Tuning a nanobody against a glycine-tRNA ligase

The target is glycine-tRNA ligase from a Desulfobacterales bacterium, possibly a single domain of it: MADTDLLFKFFDSYEAEAKRVTGEGLILPAYDYVLKCSHTFNVLDARGAISVTERTGFISRVRNLARLVAQGYLKQREEMDYPLKSKAAACEKE

The starting binder is a nanobody: QVQLQESGGGLVQAGGSLRLSCAVSGSNVEDIIAGWYRQAPGKQREFVASIFEDGVLMYRDSVKGRFTISRDNAKNTVYLQMNSLKPEDTAVYYCNALPFSDDENGYSRLYWGQGTQVTVSS

This is the structural model for those sequences.
């Protein structure tokens, strides 16, 4: 069983990976990292390692990651489903 | 405190359809990210579909176009409509929920149901 300091580092690492792979368009792996953040938070919370005031911050971070992944998925689907729209927008910026 | 109860699994011939249900209690279905995962014998649990609290739908590529995730806020239930089923869809299907309620406790917990067996015969 990993100690609480290590679990906090895992949370931070999973959060960073979720953001990185979302930016690379790897949406399902990104969502797996979001769930790992949620699980790690649950373990820390069950151990009493997170104060009541800290909870809101961790919940917001997990929620924000989930929204980032959802936004990344929508962008990916738009580019796959409407490639002429994306191409036309790029041409207009010339 | 959130509880999830799956139903609707069963045996179906390839090409057939099933609708899975996940009754949610302890939270409003519109205040959670709900999803479906599946696990076949000897394999890791894999993502199938999710419906985000803002209505965004996310699917595994191999099921997109065949499966539809939805929710009914009045019944507080999440659904997975599975059409054009294939033998490789055979698995135990698990509902999950990630609630983000800010009212009490501020929990961000990942909850799982007990699973429902789906068997697709060729």
């Amino acid at each position: 069983m990993a100690d609480t300091d290590l679990l906090f580092k895992f949370f931070d690492s999973y959060e960073a990976e979720a953001k990185r792979v979302t930016g690379e368009g790897l949406i399902l792996p990104a969502y797996d990292y979001v769930l790992k953040c949620s699980h790690t938070f649950n373990v820390l919370d069950a151990r009493g390692a997170i104060s009541v005031t800290e909870r809101t911050g961790f919940i917001s971070r997990v929620r924000n990651l989930a929204r980032l992944v959802a936004q990344g998925y929508l962008k990916q689907r738009e580019e796959m489903d409407y490639p002429l729209k994306s191409k036309a927008a790029a041409c207009e910026k010339e | 405190q959130v509880q999830l109860q799956e139903s609707g699994g069963g045996l179906v011939q390839a090409g057939g359809s099933l609708r899975l249900s996940c009754a949610v209690s302890g939270s409003n279905v519109e205040d959670i990210i709900a999803g479906w995962y599946r696990q076949a014998p000897g394999k890791q649990r894999e993502f199938v579909a999710s419906i985000f609290e803002d209505g965004v739908l996310m699917y595994r590529d191999s099921v997109k176009g065949r499966f539809t995730i939805s929710r009914d806020n009045a019944k507080n239930t999440v659904y997975l409509q599975m059409n054009s089923l294939k033998p490789e869809d055979t698995a135990v299907y698990y509902c999950n929920a990630l609630p983000f309620s800010d009212d009490e406790n501020g929990y961000s917990r990942l909850y799982w149901g007990q699973g429902t067996q789906v068997t697709v015969s060729s």

The site is a helical surface. On one side, the binder's CDR2 loop and nearby framework cover a largely hydrophobic patch made of target Leu28, Tyr31, Ala70, Tyr73 and Leu74. On the other, CDR3 lies across target Leu35, Ile59 and Val62, bordered by polar Ser38, Asn42 and Arg63. Numbering runs sequentially along each chain, with no antibody scheme.

All structures and binding effects here are computed and would need experiments to confirm them. Each mutant is built from and compared with the template, meaning the best design so far.

1. The first mutant combines M58I with N105D, and predicted affinity falls sharply. Binder Met58 in CDR2 had rested against target Leu28, Tyr31 and Tyr73, while Asn105 in CDR3 had no lasting partner. The mutant cannot be placed reliably on the target, so its contacts are unknown. Branched isoleucine may fit poorly where flexible methionine reaches, though the added negative charge could also contribute.

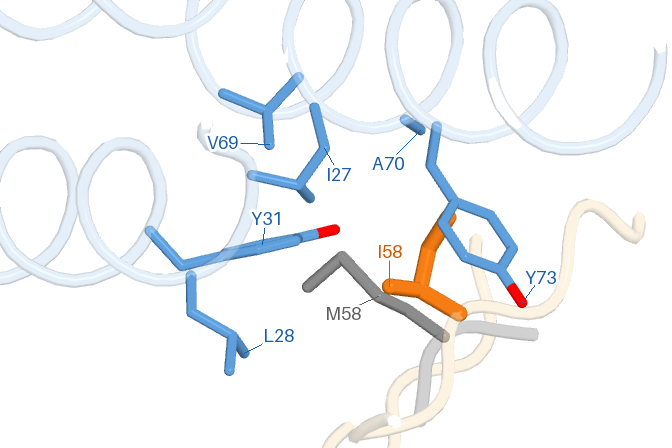
M58I beside target Leu28, Tyr31 and Tyr73, with the old side chain gray, the new one orange and target residues blue. Dashes in these pictures mark polar contacts in a single prediction; the discussion ignores those that don't recur across predictions.

2. With D102Y alone, predicted affinity increases. This CDR3 position gives up a salt bridge to target Arg63 and instead lays a ring against target Thr56. An exposed salt bridge competes with water and often earns little, so covering more of the helix may be the better trade in this setting. Tyr102 joins the template.

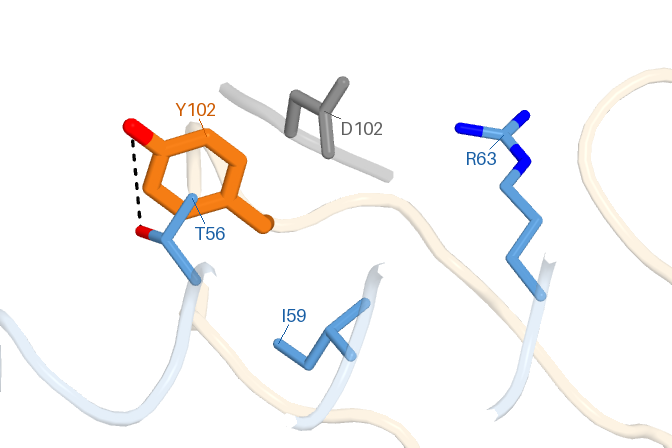
D102Y with target Thr56, Ile59 and Arg63.

3. Pairing F52M with S108E is predicted to destabilize the complex greatly. In CDR2, Met52 keeps the phenylalanine's contacts with target Tyr31 and Ala70 but loses Ala66. In CDR3, Ser108 had touched target Ile59 and hydrogen-bonded through its backbone to target Ser38, whereas Glu108 holds on to nothing. A carboxylate may be unwelcome beside that hydrophobic surface, but its effect cannot be separated from the loss of the ring.

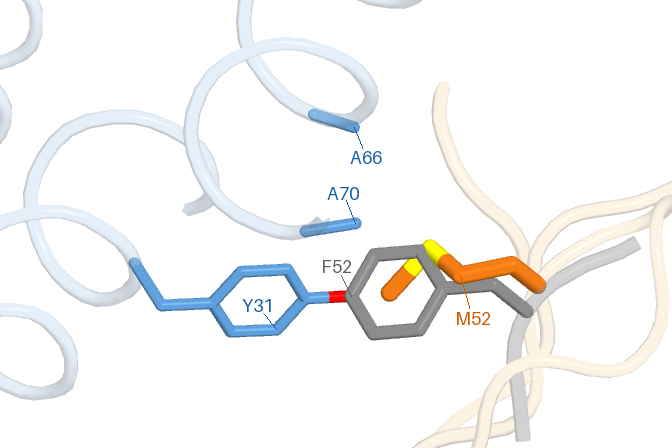
F52M with target Tyr31, Ala66 and Ala70.

4. V56L and M58W together bring a large decrease in predicted affinity. Binder Val56 had sat against target Ala70 and Leu74, and binder Met58 against target Leu28, Tyr31 and Tyr73. With both enlarged, no dependable bound arrangement emerges. Crowding between CDR2 and the helices is plausible, and either substitution could cause it.

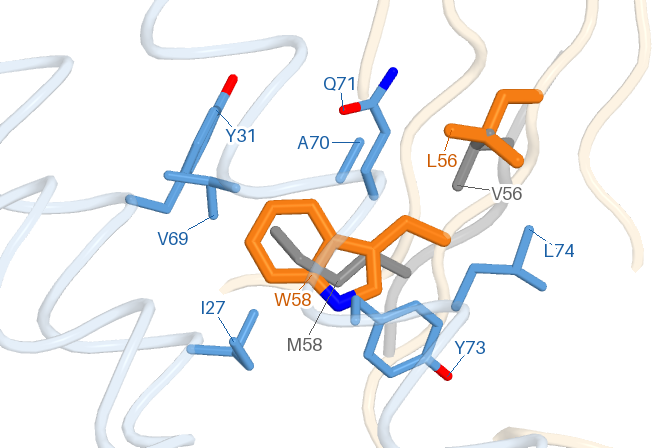
V56L and M58W with target Tyr31, Ala70, Tyr73 and Leu74.

5. When V56L is combined with F100T, predicted affinity again falls steeply. Phe100 in CDR3 had covered target Ile59, Val62 and Arg63, a stretch that small threonine would struggle to span. The binding geometry is uncertain, however, and with V56L also present the loss cannot be assigned to the missing ring.

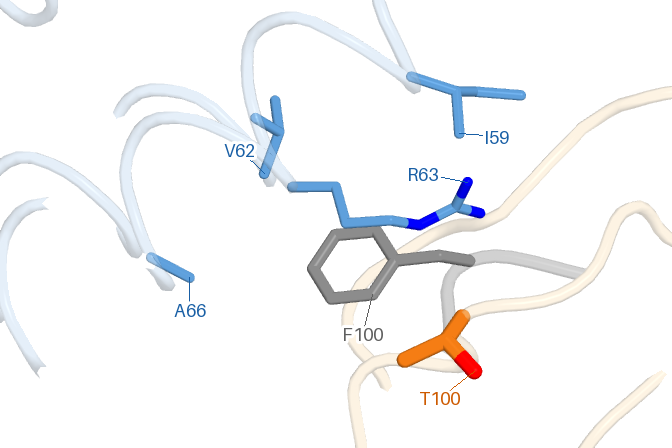
F100T with target Ile59, Val62, Arg63 and Ala66.

6. The CDR3 substitutions Y102Q and S108F are predicted to destabilize the complex severely. Binder Gln102 only grazes target Thr56 and Arg63, where tyrosine had leaned on Thr56. Binder Phe108 still meets target Ile59, but the backbone hydrogen bond to target Ser38 is gone. The pair may remove a useful ring at one position while adding one where there is too little room.

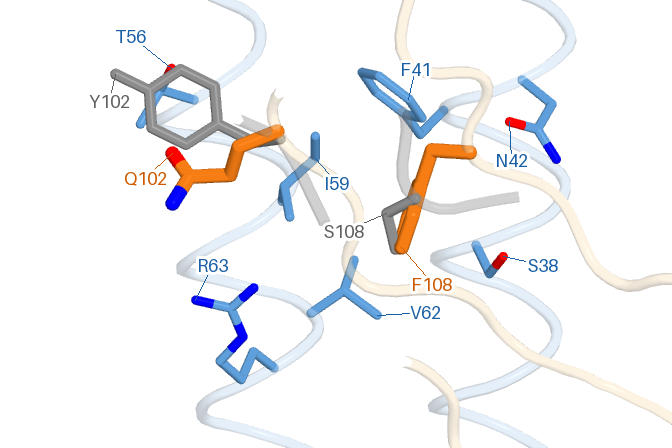
Y102Q and S108F with target Ser38, Phe41, Thr56, Ile59 and Arg63.

7. V56L now appears by itself, and predicted affinity falls sharply. Valine had fitted against target Ala70 and Leu74, while the leucine mutant has no trustworthy placement. Leucine is only one carbon larger, but it branches farther from the backbone, which suggests a spot that is strict about shape. This substitution could account for mutants 4 and 5, so they reveal little about M58W or F100T.

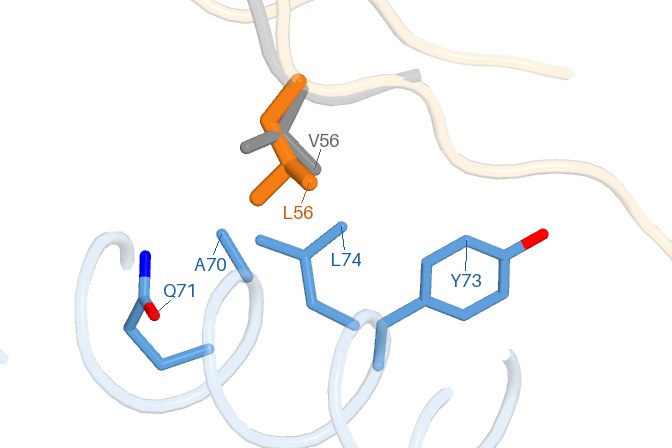
V56L laid onto the template's pose, with target Ala70, Gln71, Tyr73 and Leu74.

8. Introducing S50L and S108T makes predicted affinity rise. In CDR2, Leu50 settles against target Tyr31, which serine had hardly reached. Binder Thr108 keeps the backbone hydrogen bond to target Ser38, adds one to Asn42, and exchanges contact with Ile59 for Phe41. Nearby contacts shift too, with binder Ile33 meeting target Tyr31 as binder Phe47 and Met58 leave it. Both substitutions add modest nonpolar bulk near an aromatic ring, so either could help. Both enter the template.

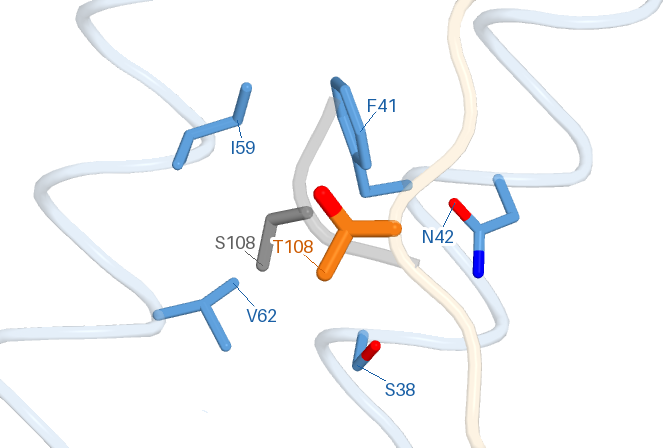
S108T with target Ser38, Phe41, Asn42 and Ile59.

9. D54E with P99V is predicted to stabilize the complex. Neither position explains this directly: Glu54 in CDR2 stays at the fringe, near target Arg67 and Ala70, and position 99 in CDR3 has no persistent contact before or after. Elsewhere, binder Val56 gains target Tyr73, and the backbone of binder Gly106 hydrogen-bonds to target Arg55. Replacing proline might let the loop settle differently, but that is conjecture. The template takes both substitutions.

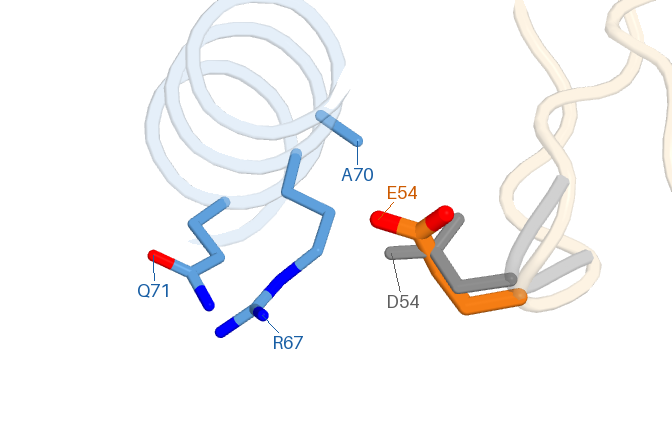
D54E with target Arg67, Ala70 and Gln71.

10. L50S plus T108V leaves predicted affinity about the same, and the template is kept. Binder Ser50 largely lets go of target Tyr31, which binder Phe47 picks up again. Binder Val108 loses the hydrogen bonds to target Ser38 and Asn42 but nestles among Phe41, Ile59 and Val62. Valine and threonine have nearly the same shape, so a compact, branched side chain may matter more here than hydrogen bonding. Leu50 appears dispensable, at least in this combination.

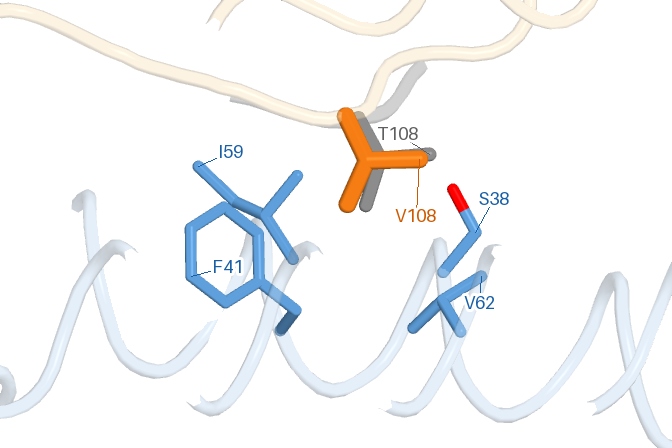
T108V with target Ser38, Phe41, Ile59 and Val62.

11. The CDR2 pair V56I and L57I makes no appreciable difference to predicted affinity and is not adopted. Binder Ile56 touches target Ala70, Tyr73 and Leu74 just as valine does, and position 57 remains peripheral. Unlike leucine, isoleucine shares valine's branch at the beta carbon, next to the backbone. That may be the feature this spot prefers, although the template has changed since leucine was tried.

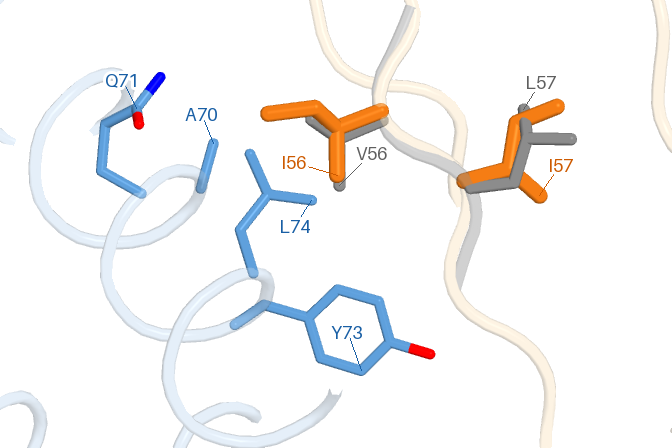
V56I and L57I with target Ala70, Tyr73 and Leu74.

12. E54R reverses a charge in CDR2, and predicted affinity holds steady. Glutamate had only skimmed target Arg67 and Ala70, and arginine finds no stable partner, while neighboring binder Glu53 forms a salt bridge with target Arg67. Tolerance of either charge suggests that position 54 mostly faces solvent. The template retains Glu54.

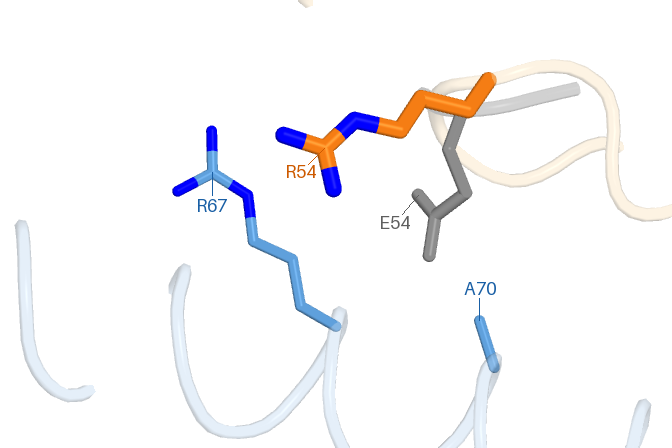
E54R with target Arg67 and Ala70.

13. With F52W and R109Y, predicted affinity decreases. Binder Trp52 gains a hydrogen bond to the backbone of target Ala66 and stays on Ala70, but gives up the phenylalanine's contacts with Tyr31 and Val69. Binder Val56 also loses target Ala70. Position 109 in CDR3 remains marginal near target Ser38 and Asn42, so the larger ring is the likelier cause, though it is not tested alone.

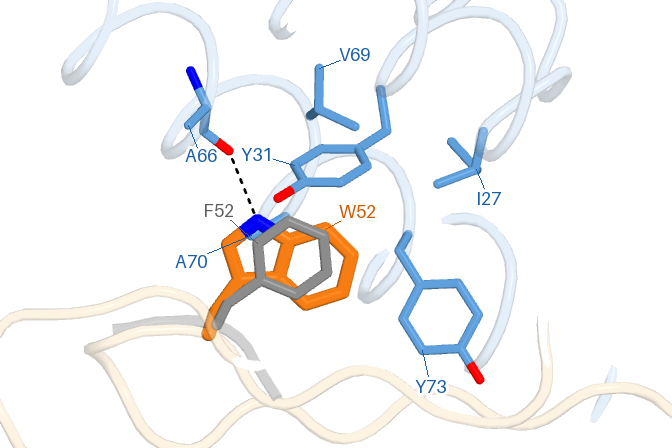
F52W with target Tyr31, Ala66, Val69 and Ala70.

14. Combining E54G with Y102D has little effect on predicted affinity, so the template stands. Binder Gly54 makes no lasting contact. Binder Tyr102 by now spans target Thr56, Ile59 and Arg63, whereas aspartate only brushes Arg63. After mutant 2 a loss might be expected, and the contacts do not fully explain its absence. A salt bridge gained between binder Glu53 and target Arg67 may compensate, or the ring may matter less in this template.

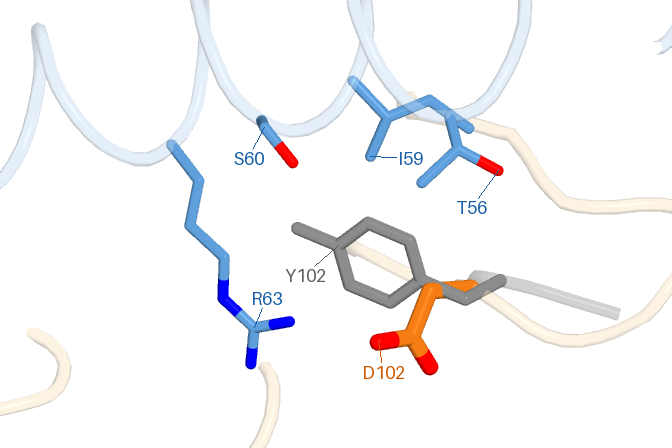
Y102D with target Thr56, Ile59, Ser60 and Arg63.

15. L98V and Y107K, both in CDR3, are predicted to destabilize the complex. Binder Leu98 had pressed against target Leu35, which the shorter valine scarcely reaches, and binder Leu110 loses that residue as well. Position 107 stays at the edge of target Phe41 and Ile59. Poorer hydrophobic cover of Leu35 is a reasonable explanation, though the lysine may share the blame.

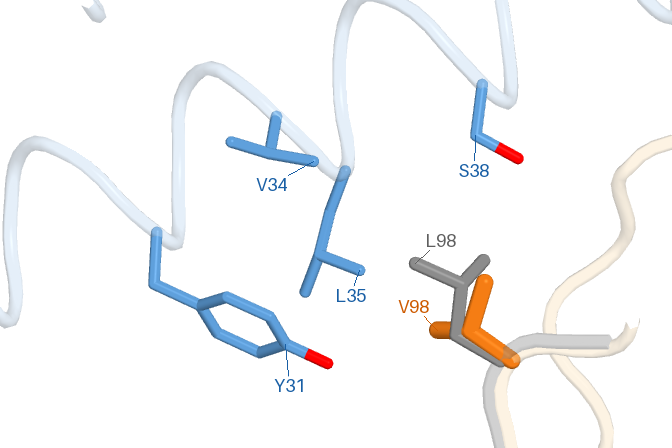
L98V with target Tyr31, Val34, Leu35 and Ser38.

16. After S101R and Y102W, predicted affinity is essentially unchanged, and neither is kept. Binder Arg101, like serine, only grazes target Ile59. Binder Trp102 keeps the tyrosine's partners and extends to target Ser60, while binder Phe100 slips off Ile59. This end of the site seems to have room for a larger ring without rewarding it.

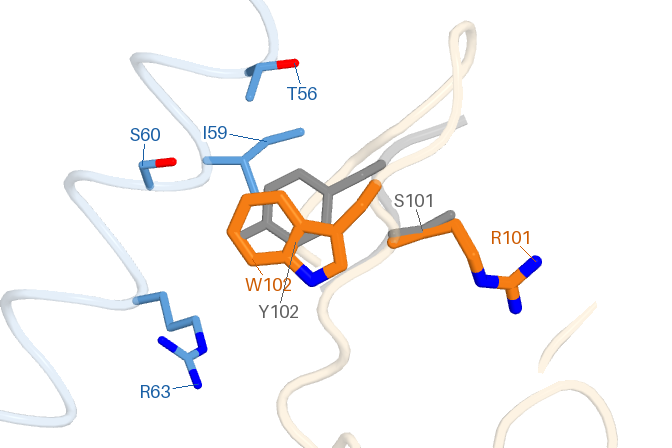
S101R and Y102W with target Thr56, Ile59, Ser60 and Arg63.

17. For L50F together with Y107L, predicted affinity falls. Binder Phe50 contacts target Tyr31 as leucine did, and position 107 still hardly meets target Phe41 and Ile59. Binder Val56 loses target Tyr73, while salt bridges appear from binder Asp31 to target Arg63 and from binder Glu53 to target Arg67. These contacts give no clear cause. The ring at 50 may nudge CDR2, or Tyr107, also replaced in mutant 15, may support the shape of CDR3.

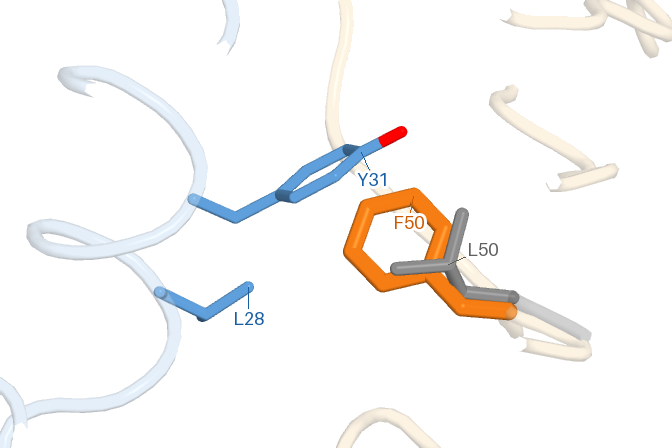
L50F with target Leu28 and Tyr31.

The best design overall is mutant 9, which carries S50L, D54E, P99V, D102Y and S108T. Its predicted affinity is far above that of the starting nanobody, and its interface is modelled with confidence.

Its sequence is: QVQLQESGGGLVQAGGSLRLSCAVSGSNVEDIIAGWYRQAPGKQREFVALIFEEGVLMYRDSVKGRFTISRDNAKNTVYLQMNSLKPEDTAVYYCNALVFSYDENGYTRLYWGQGTQVTVSS

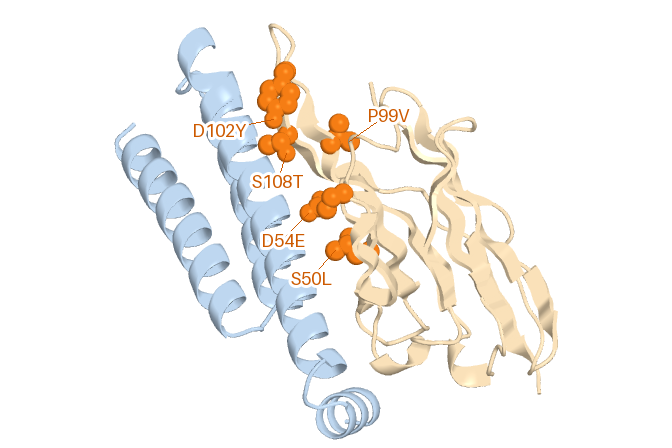
The whole final complex, with the target pale blue, the binder pale orange and the side chains that differ from the start as orange spheres.

The predictions favor a binder that covers this target's hydrophobic surface with closely sized side chains. In CDR2, that means phenylalanine at 52 against target Tyr31, Val69 and Ala70, valine or isoleucine at 56 against Ala70, Tyr73 and Leu74, and methionine at 58 against Ile27, Leu28 and Tyr73. Leucine at binder position 50 suits target Tyr31 but does not appear essential.

In CDR3, they favor keeping Leu98 and Leu110 over target Leu35, and Phe100 over target Ile59, Val62 and Arg63. Binder position 108 does well with compact threonine or valine beside target Phe41. An aromatic at 102 fits along target Thr56, Ile59 and Arg63, though its benefit depends on the surrounding sequence. Binder position 54 accepts varied chemistry, and 101 may too.

The clearest thing to avoid is leucine at binder position 56. On the weaker evidence of paired substitutions, the predictions also disfavor charged or bulky residues at 108, replacing Phe52, Met58 or Tyr107, shortening Leu98, and putting a ring at 50. An extra hydrogen bond or salt bridge does not reliably raise predicted affinity here, and a close nonpolar fit appears to be the better guide.